# Reshaping a Nanobody Interface on a Helix-Turn-Helix Protein

The target is a helix-turn-helix protein from *Paenibacillus*, and the binder is a nanobody. Residues are numbered sequentially along each chain as shown.

Target sequence: MTKDKNSTTTIDQDHPALLSAPIVLGRYLRKIREDKGYSYRQASDVTDISHSYIKNVENGIDPRSQKEIIIQTDKLQKFARGYEIPYETLLEKAGIVKKAQPEISDEERNVIFISRLEQLIEENSISILKLAKKTEISMEQITEILEGTAKASIEDIYSLAAALKVTPDYLAGYAADKKGFHPDTPELNELLSFINGAGVQLYGKPLSKEDKGKIIAAVKVIFSDASQRQMEEK

Starting binder sequence: QVQLVESGGGLVQPGGSLRLSCVDSRSILSGFVNNWYRQAPGKERELVAALRKRGRANYADSVKGRFTISRDNAKNTVYLQMRDLKPEDTAVYYCNLLNVDSGVVSPWGQGTQVTVSS

The structures and the binding outcomes described here were all computed; none was measured.

## 1. N58->W/G103->H

Change: N58->W/G103->H. Effect on the binder's predicted hold on the target: much looser. The parent sequence was retained.

In the parent sequence, N58 in CDR2 lay against V111, on a target helix. G103 in CDR3 only grazed the target's I104, I112 and R116. For the mutant, the modelling settled on no dependable placement, so there were no new contacts to read. Both edits introduced a bulky ring, and one or both may have been too large for the space available. Because they were made together, the loss cannot be assigned to either.

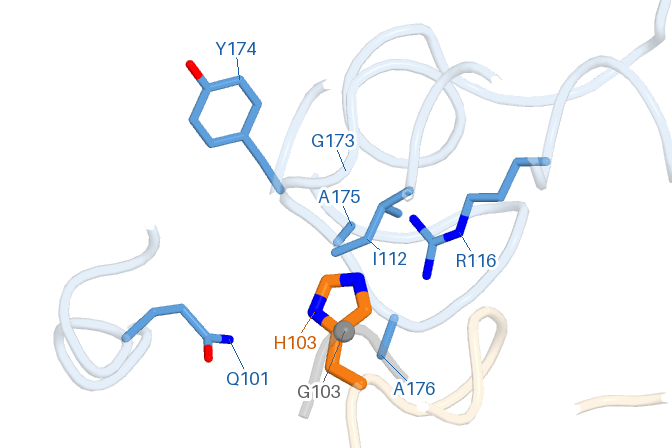
Close-up of the G103->H edit, with the old side chain in gray, the new one in orange and target residues Q101, I112, R116, G173, Y174, A175 and A176 in blue. In every panel, a dashed line is a polar contact in that particular model; the text goes by what most predictions agree on, which may be fewer bonds.

## 2. R54->S/D101->E

Predicted binding to the target was examined for the R54->S/D101->E mutant, and the result was a gain over the parent sequence. Both edits were carried forward.

R54 in CDR2 had rested on the target's E118 and formed a salt bridge with E122. S54 gave up that salt bridge and hydrogen-bonded to E118 instead. In CDR3, D101 had made a hydrogen bond from its backbone to the target's R116, and E101 kept it. Aspartate and glutamate carry the same negative charge, which suits a position beside an arginine, so the second edit was conservative. The salt bridge to E122 was evidently dispensable in this pairing, but the contacts do not show which edit brought the gain.

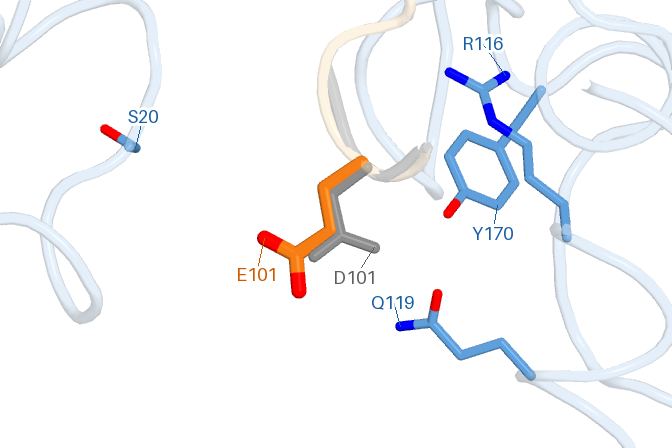
Close-up of the D101->E edit, with target residues S20, R116, Q119 and Y170.

## 3. S102->G/G103->E

The predicted consequence of S102->G/G103->E was preserved binding, about level with the parent sequence. Neither edit was adopted.

S102 and G103, neighbors in CDR3, had each made only marginal contact with the target. In the mutant the binder shifted, and G102 remained marginal, near I104, I112 and R116. E103 reached the target's K98 and formed a salt bridge with it, a natural match of opposite charges. Elsewhere, R26 and I28 came to rest on H15 and F32 on A17, while V100 lost its packing against R116. The new contacts may have been offset by what the shift cost, leaving no clear net change.

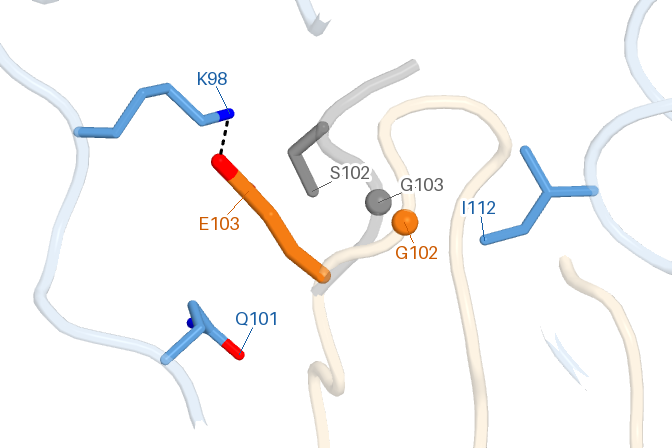
Close-up of the S102->G and G103->E edits, with the old binder laid onto the new pose and target residues K98, Q101 and I112.

## 4. V100->F

The lesson of V100->F was that predicted binding improved. F100 joined the parent sequence.

V100, in CDR3, had packed against S115 and R116 on a target helix, with a backbone hydrogen bond to R116. F100 kept all of this and extended its packing to I112 and Q119. The binder shifted, and L47 lost its contact with E108. Phenylalanine is larger than valine and equally nonpolar, so the likeliest reason for the gain is the wider surface it covered, including the greasy side chain of I112.

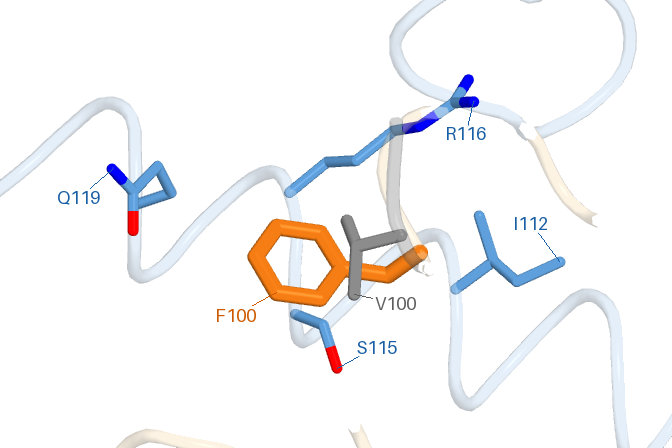
Close-up of the V100->F edit, with the old binder laid onto the new pose and target residues I112, S115, R116 and Q119.

## 5. N99->I

For the mutant N99->I, predicted target affinity was far lower than that of the parent sequence. The edit was dropped.

N99 sits in CDR3, next to F100. In this parent sequence it had no lasting contact with the target, and I99 had none either. The binder shifted, and L47 regained its packing against the target's E108. Isoleucine replaces a polar amide with a branched, water-avoiding side chain, but the listed contacts do not explain so large a predicted loss.

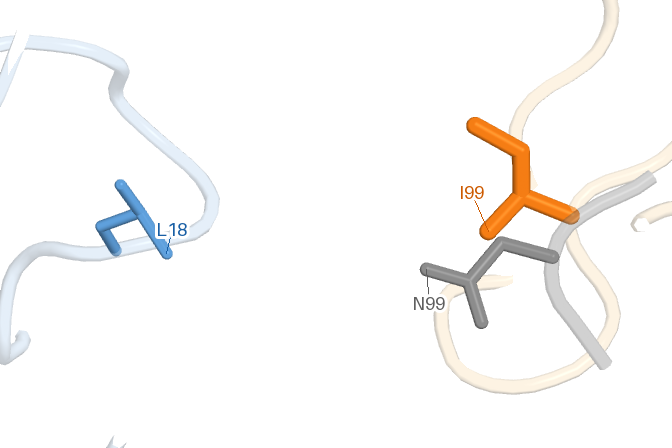
Close-up of the N99->I edit, with target residue L18.

## 6. G103->M

Taken on its own, G103->M appeared to favor binding, again by prediction. M103 became part of the parent sequence.

G103 had no side chain to offer and only skimmed I104, I112 and R116. M103 packed against I112 and R116 and also reached a target loop, touching G173, Y174, A175 and A176. The pose shifted as it did so. Methionine is long, flexible and nonpolar, which plausibly suits a surface made up largely of isoleucine, tyrosine and alanine.

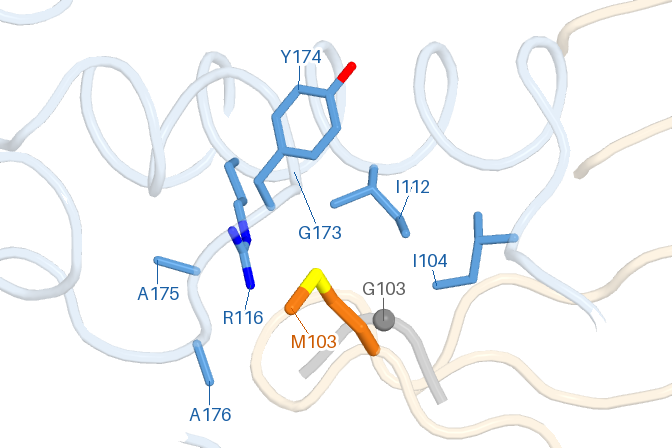
Close-up of the G103->M edit, with target residues I104, I112, R116, G173, Y174, A175 and A176.

## 7. N58->Q

Change: N58->Q. Effect on the binder's predicted hold on the target: neither tighter nor looser. The parent sequence stayed as it was.

N58, in CDR2, packed against the target's V111, and Q58 did the same. Glutamine has the same amide group as asparagine on a side chain one carbon longer. The small increase in length was apparently accommodated without creating anything new.

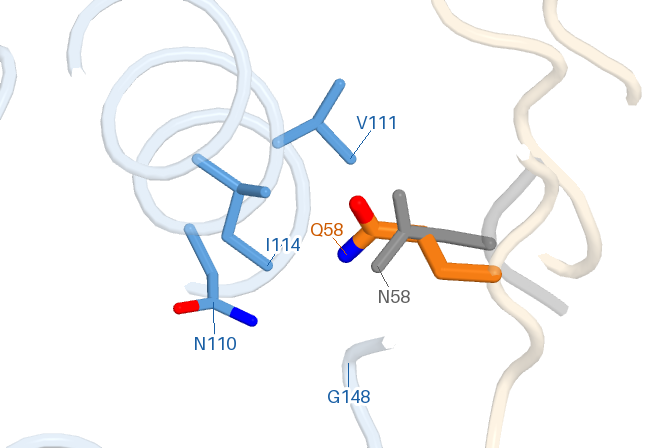
Close-up of the N58->Q edit, with target residues N110, V111, I114 and G148.

## 8. F100->V/E101->D

Predicted binding to the target was examined for the F100->V/E101->D mutant, and the result was parity with the parent sequence. F100 and E101 were kept.

This pair restored the starting residues at both positions. V100 lost the packing that F100 had made with I112 and Q119 but kept S115, R116 and the backbone hydrogen bond to R116. D101 kept its own backbone hydrogen bond to R116 but lost the hydrogen bond that E101 had made to the target's Y170. R52 gained packing against S115. The lost contacts were apparently not essential once M103 was in place, although a paired edit could also hide opposing effects.

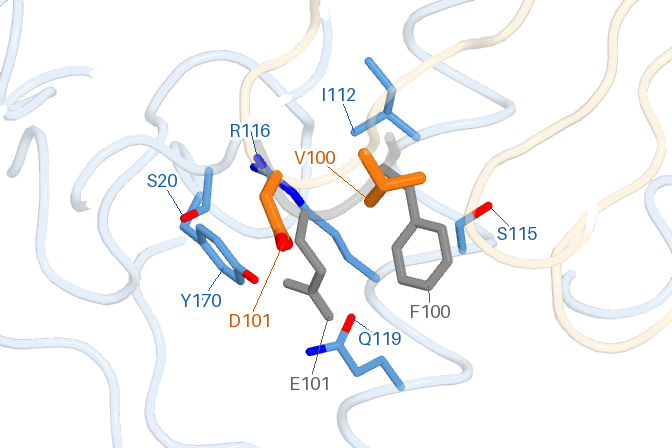
Close-up of the F100->V and E101->D edits, with target residues S20, I112, S115, R116, Q119 and Y170.

## 9. V105->L

The predicted consequence of V105->L was preserved binding. The edit was not carried forward.

V105, late in CDR3, had brushed the target's A17. L105 brushed E108 instead, and the binder shifted enough for F32 to lose its packing against L18. Valine and leucine are both nonpolar and similar in size. With only marginal contact before and after, the exchange had little to act on.

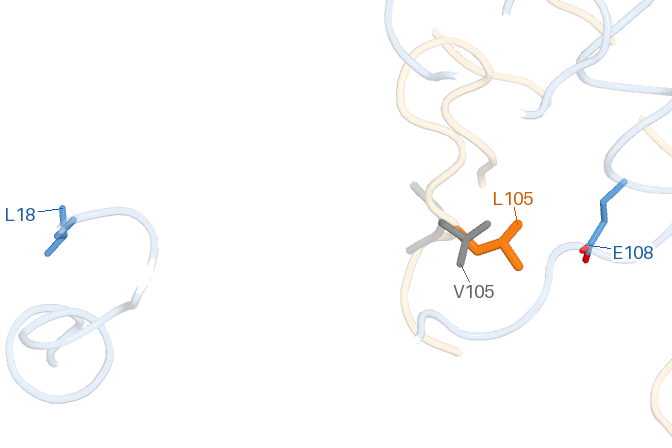
Close-up of the V105->L edit, with target residues L18 and E108.

## 10. I28->L/G31->Y

The lesson of I28->L/G31->Y was that predicted binding held steady. The parent sequence was unchanged.

Both positions lie in CDR1. I28 had packed against H15 and L18 in a target loop, whereas L28 made no lasting contact. Residue 31 had none as glycine and gained none as tyrosine. The pose moved, and F32 again lost its packing against L18. These contacts at the edge of the interface seem to have contributed little, since losing them brought no clear predicted penalty.

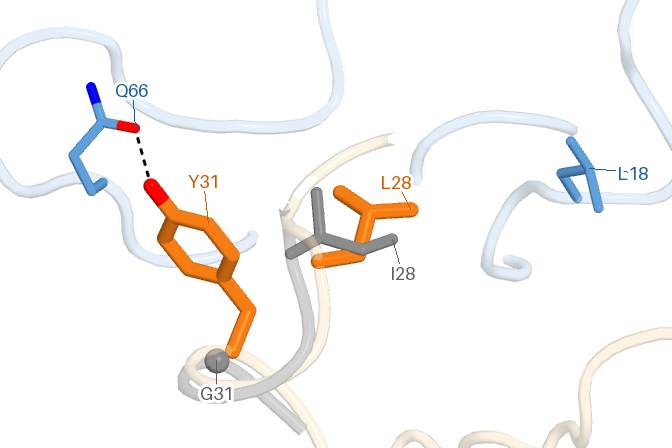
Close-up of the I28->L and G31->Y edits, with the old binder laid onto the new pose and target residues L18 and Q66.

## 11. F32->G/S106->E

For the mutant F32->G/S106->E, predicted target affinity was lower than that of the parent sequence. Both edits were discarded.

F32, in CDR1, had packed against the target's L18, and G32 touched nothing. S106, in CDR3, had grazed A17, and E106 lost even that as the pose shifted. Glycine removes the whole aromatic side chain, which may have hurt. Yet the two preceding mutants also lost the contact between F32 and L18 without a predicted cost, so that loss alone is not a sufficient explanation. The contribution of E106 remains unresolved.

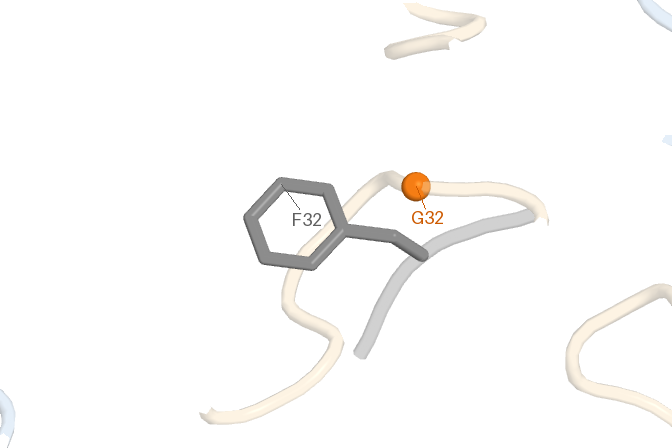
Close-up of the F32->G edit, with the old binder laid onto the new pose and no target residue near enough to be drawn.

## 12. F32->D/N99->S

Taken together, F32->D/N99->S appeared to disfavor binding strongly in the predictions. The parent sequence was retained.

F32 had packed against the target's L18. N99 now packed there too, and its side chain hydrogen-bonded to the backbone of L18. The mutant yielded no reliable placement, so the fate of these contacts is unknown. Aspartate puts a charge where an aromatic ring had faced a leucine, a plausible mismatch, but the simultaneous change at N99 prevents a firm assignment.

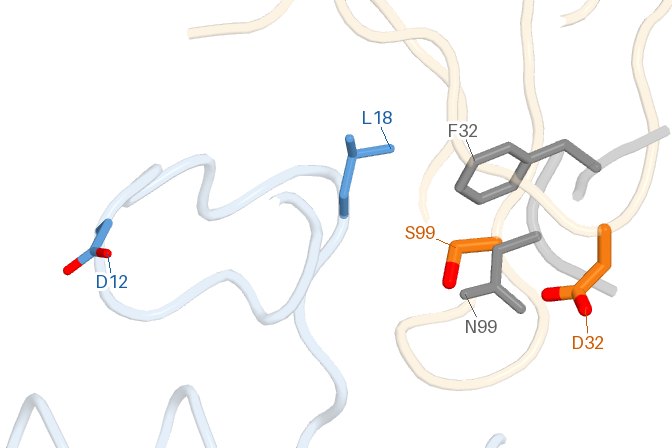
Close-up of the N99->S and F32->D edits, with target residues D12 and L18.

## 13. F100->E/S106->L

Change: F100->E/S106->L. Effect on the binder's predicted hold on the target: looser. Neither edit was kept.

E100 still packed against I112, formed a hydrogen bond to S115 and kept the backbone hydrogen bond to R116. It lost the packing that F100 had made with R116 and Q119. L106 gained contacts with I11, A17 and L18, and the shifted binder also brought Q1, V2 and Q3 against T10, I11 and T8. More contacts therefore did not mean better predicted binding. A charged side chain is a poorer partner for I112 than a nonpolar one, which may have contributed, but the role of L106 was not isolated.

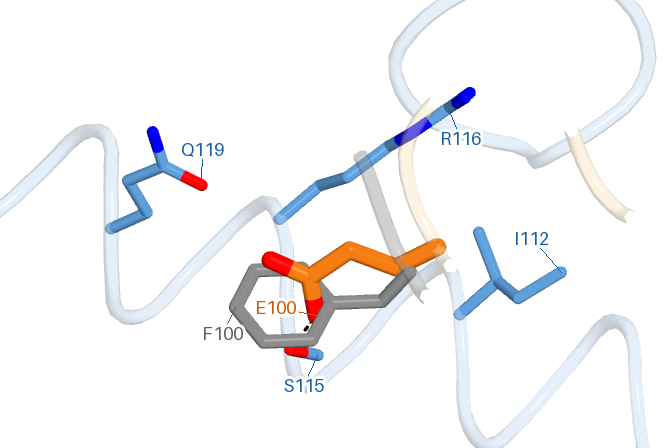
Close-up of the F100->E edit, with target residues I112, S115, R116 and Q119.

## 14. N99->D

Predicted binding to the target was examined for the N99->D mutant, and the result was parity with the parent sequence. N99 was retained.

N99 had packed against L18 and hydrogen-bonded to its backbone. D99 made no lasting contact, and the pose shifted. Aspartate is close to asparagine in size and is also polar, which may be why it was tolerated. The contacts with L18 were evidently not indispensable.

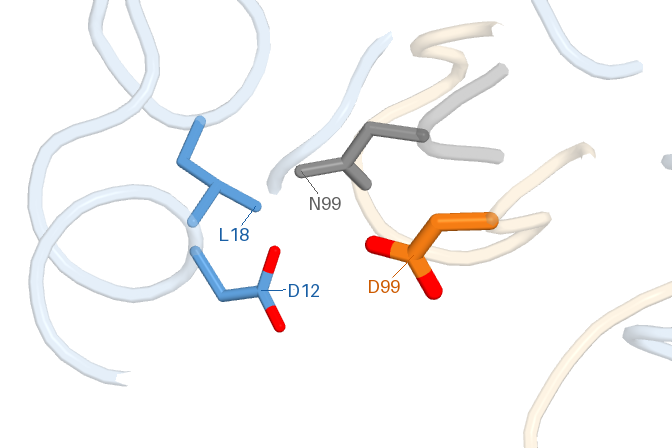
Close-up of the N99->D edit, with target residues D12 and L18.

## 15. S27->R

The predicted consequence of S27->R was preserved binding. The parent sequence did not change.

S27, in CDR1, had no lasting contact with the target, and neither did R27. Although arginine is long and positively charged, it found no stable partner here, so the neutral result is unsurprising.

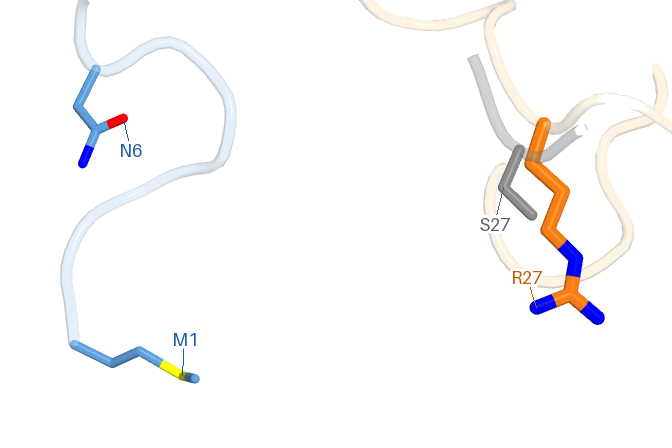
Close-up of the S27->R edit, with target residues M1 and N6.

## 16. S54->R/M103->E

The lesson of S54->R/M103->E was that predicted binding deteriorated sharply. Both edits were rejected.

S54 had hydrogen-bonded to the target's E118, and M103 had packed across I112, R116, G173, Y174, A175 and A176. No trustworthy placement emerged for the mutant, so its contacts cannot be described. Replacing methionine with a charged glutamate would forfeit a nonpolar match to much of that surface, a plausible source of the loss. R54 may also have contributed.

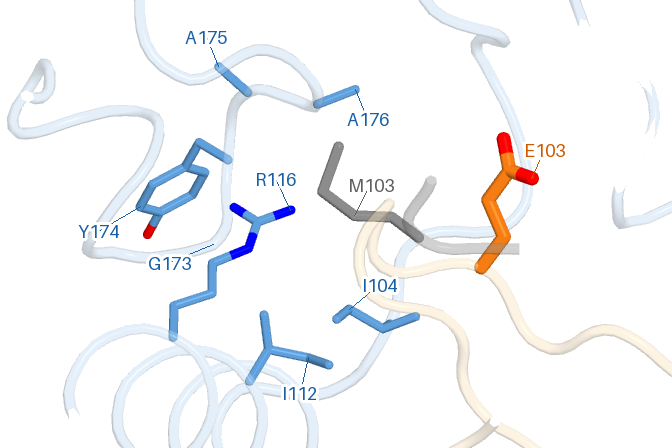
Close-up of the M103->E edit, with target residues I104, I112, R116, G173, Y174, A175 and A176.

## 17. K53->D

For the mutant K53->D, predicted target affinity was similar to that of the parent sequence. K53 was kept.

K53, in CDR2, had only skimmed the target's S7 and Q119, and D53 made no lasting contact. The binder shifted, bringing Q1 against T10 and V2 against I11, with a hydrogen bond between the backbones of V2 and I11. Even a reversal of charge seems to have mattered little where the original contact was so slight.

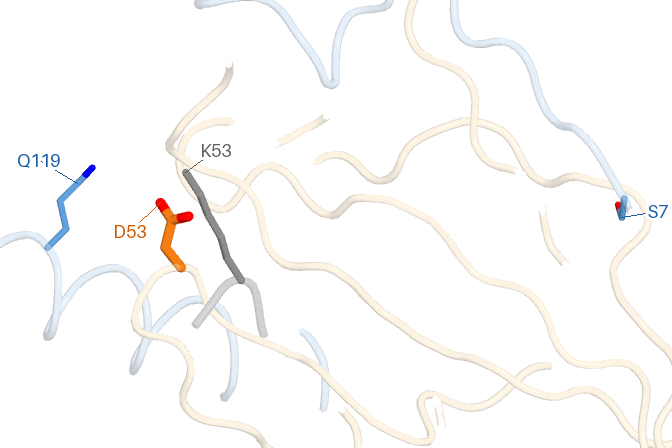
Close-up of the K53->D edit, with target residues S7 and Q119.

## The resulting design

The best design was the parent sequence reached with G103->M. It differs from the start by R54->S, V100->F, D101->E and G103->M. Its predicted binding was far better than that of the starting design, and its modelled interface carries moderate confidence.

Final binder sequence: QVQLVESGGGLVQPGGSLRLSCVDSRSILSGFVNNWYRQAPGKERELVAALRKSGRANYADSVKGRFTISRDNAKNTVYLQMRDLKPEDTAVYYCNLLNFESMVVSPWGQGTQVTVSS

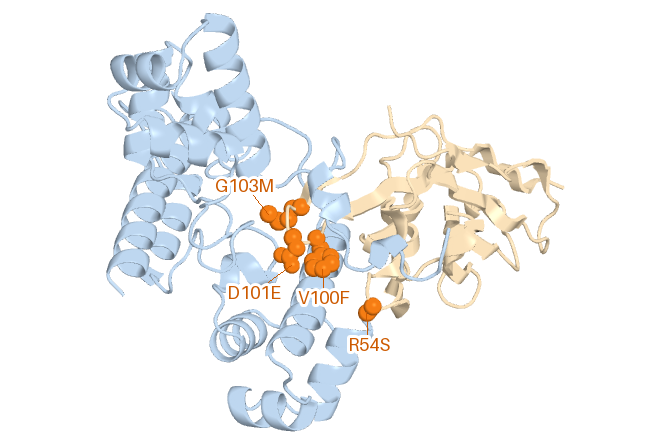
The whole final complex, with the target in pale blue, the binder in pale orange and the side chains that differ from the start shown as orange spheres.

## What this target wants from a binder

The predictions favor a CDR3 that lays nonpolar side chains over the target's I112 and the loop from G173 to A176. Position 103 gave the clearest lesson: a long, flexible, nonpolar methionine helped on its own. Glutamate there was neutral in place of glycine but accompanied a large loss in place of methionine, each time with a second edit.

Position 100 favors a nonpolar residue. Phenylalanine helped when introduced alone, yet a later return to valine, paired with E101->D, cost nothing clear. Glutamate is best avoided there, with the caution that it was tested only alongside S106->L. Position 101 suits an acidic residue near R116, and the predictions do not clearly separate aspartate from glutamate.

In CDR2, serine at position 54 can hydrogen-bond to E118. It arrived in a favorable pair, and its reversal to arginine was part of an unfavorable one, so its own value is uncertain. Asparagine and glutamine both serve at position 58 against V111; tryptophan was tried only in a failing pair. R52, which forms a salt bridge with E118, was never varied, so its importance is untested.

At position 99, isoleucine is the residue to avoid, while asparagine and aspartate are both acceptable. Phenylalanine at position 32 is worth keeping, since glycine and aspartate each accompanied a loss, though never alone. Positions 27, 53 and 105 tolerated their single edits, as did 28 and 31 when changed together. They appear to be better places to adjust other properties than to seek gains in predicted binding.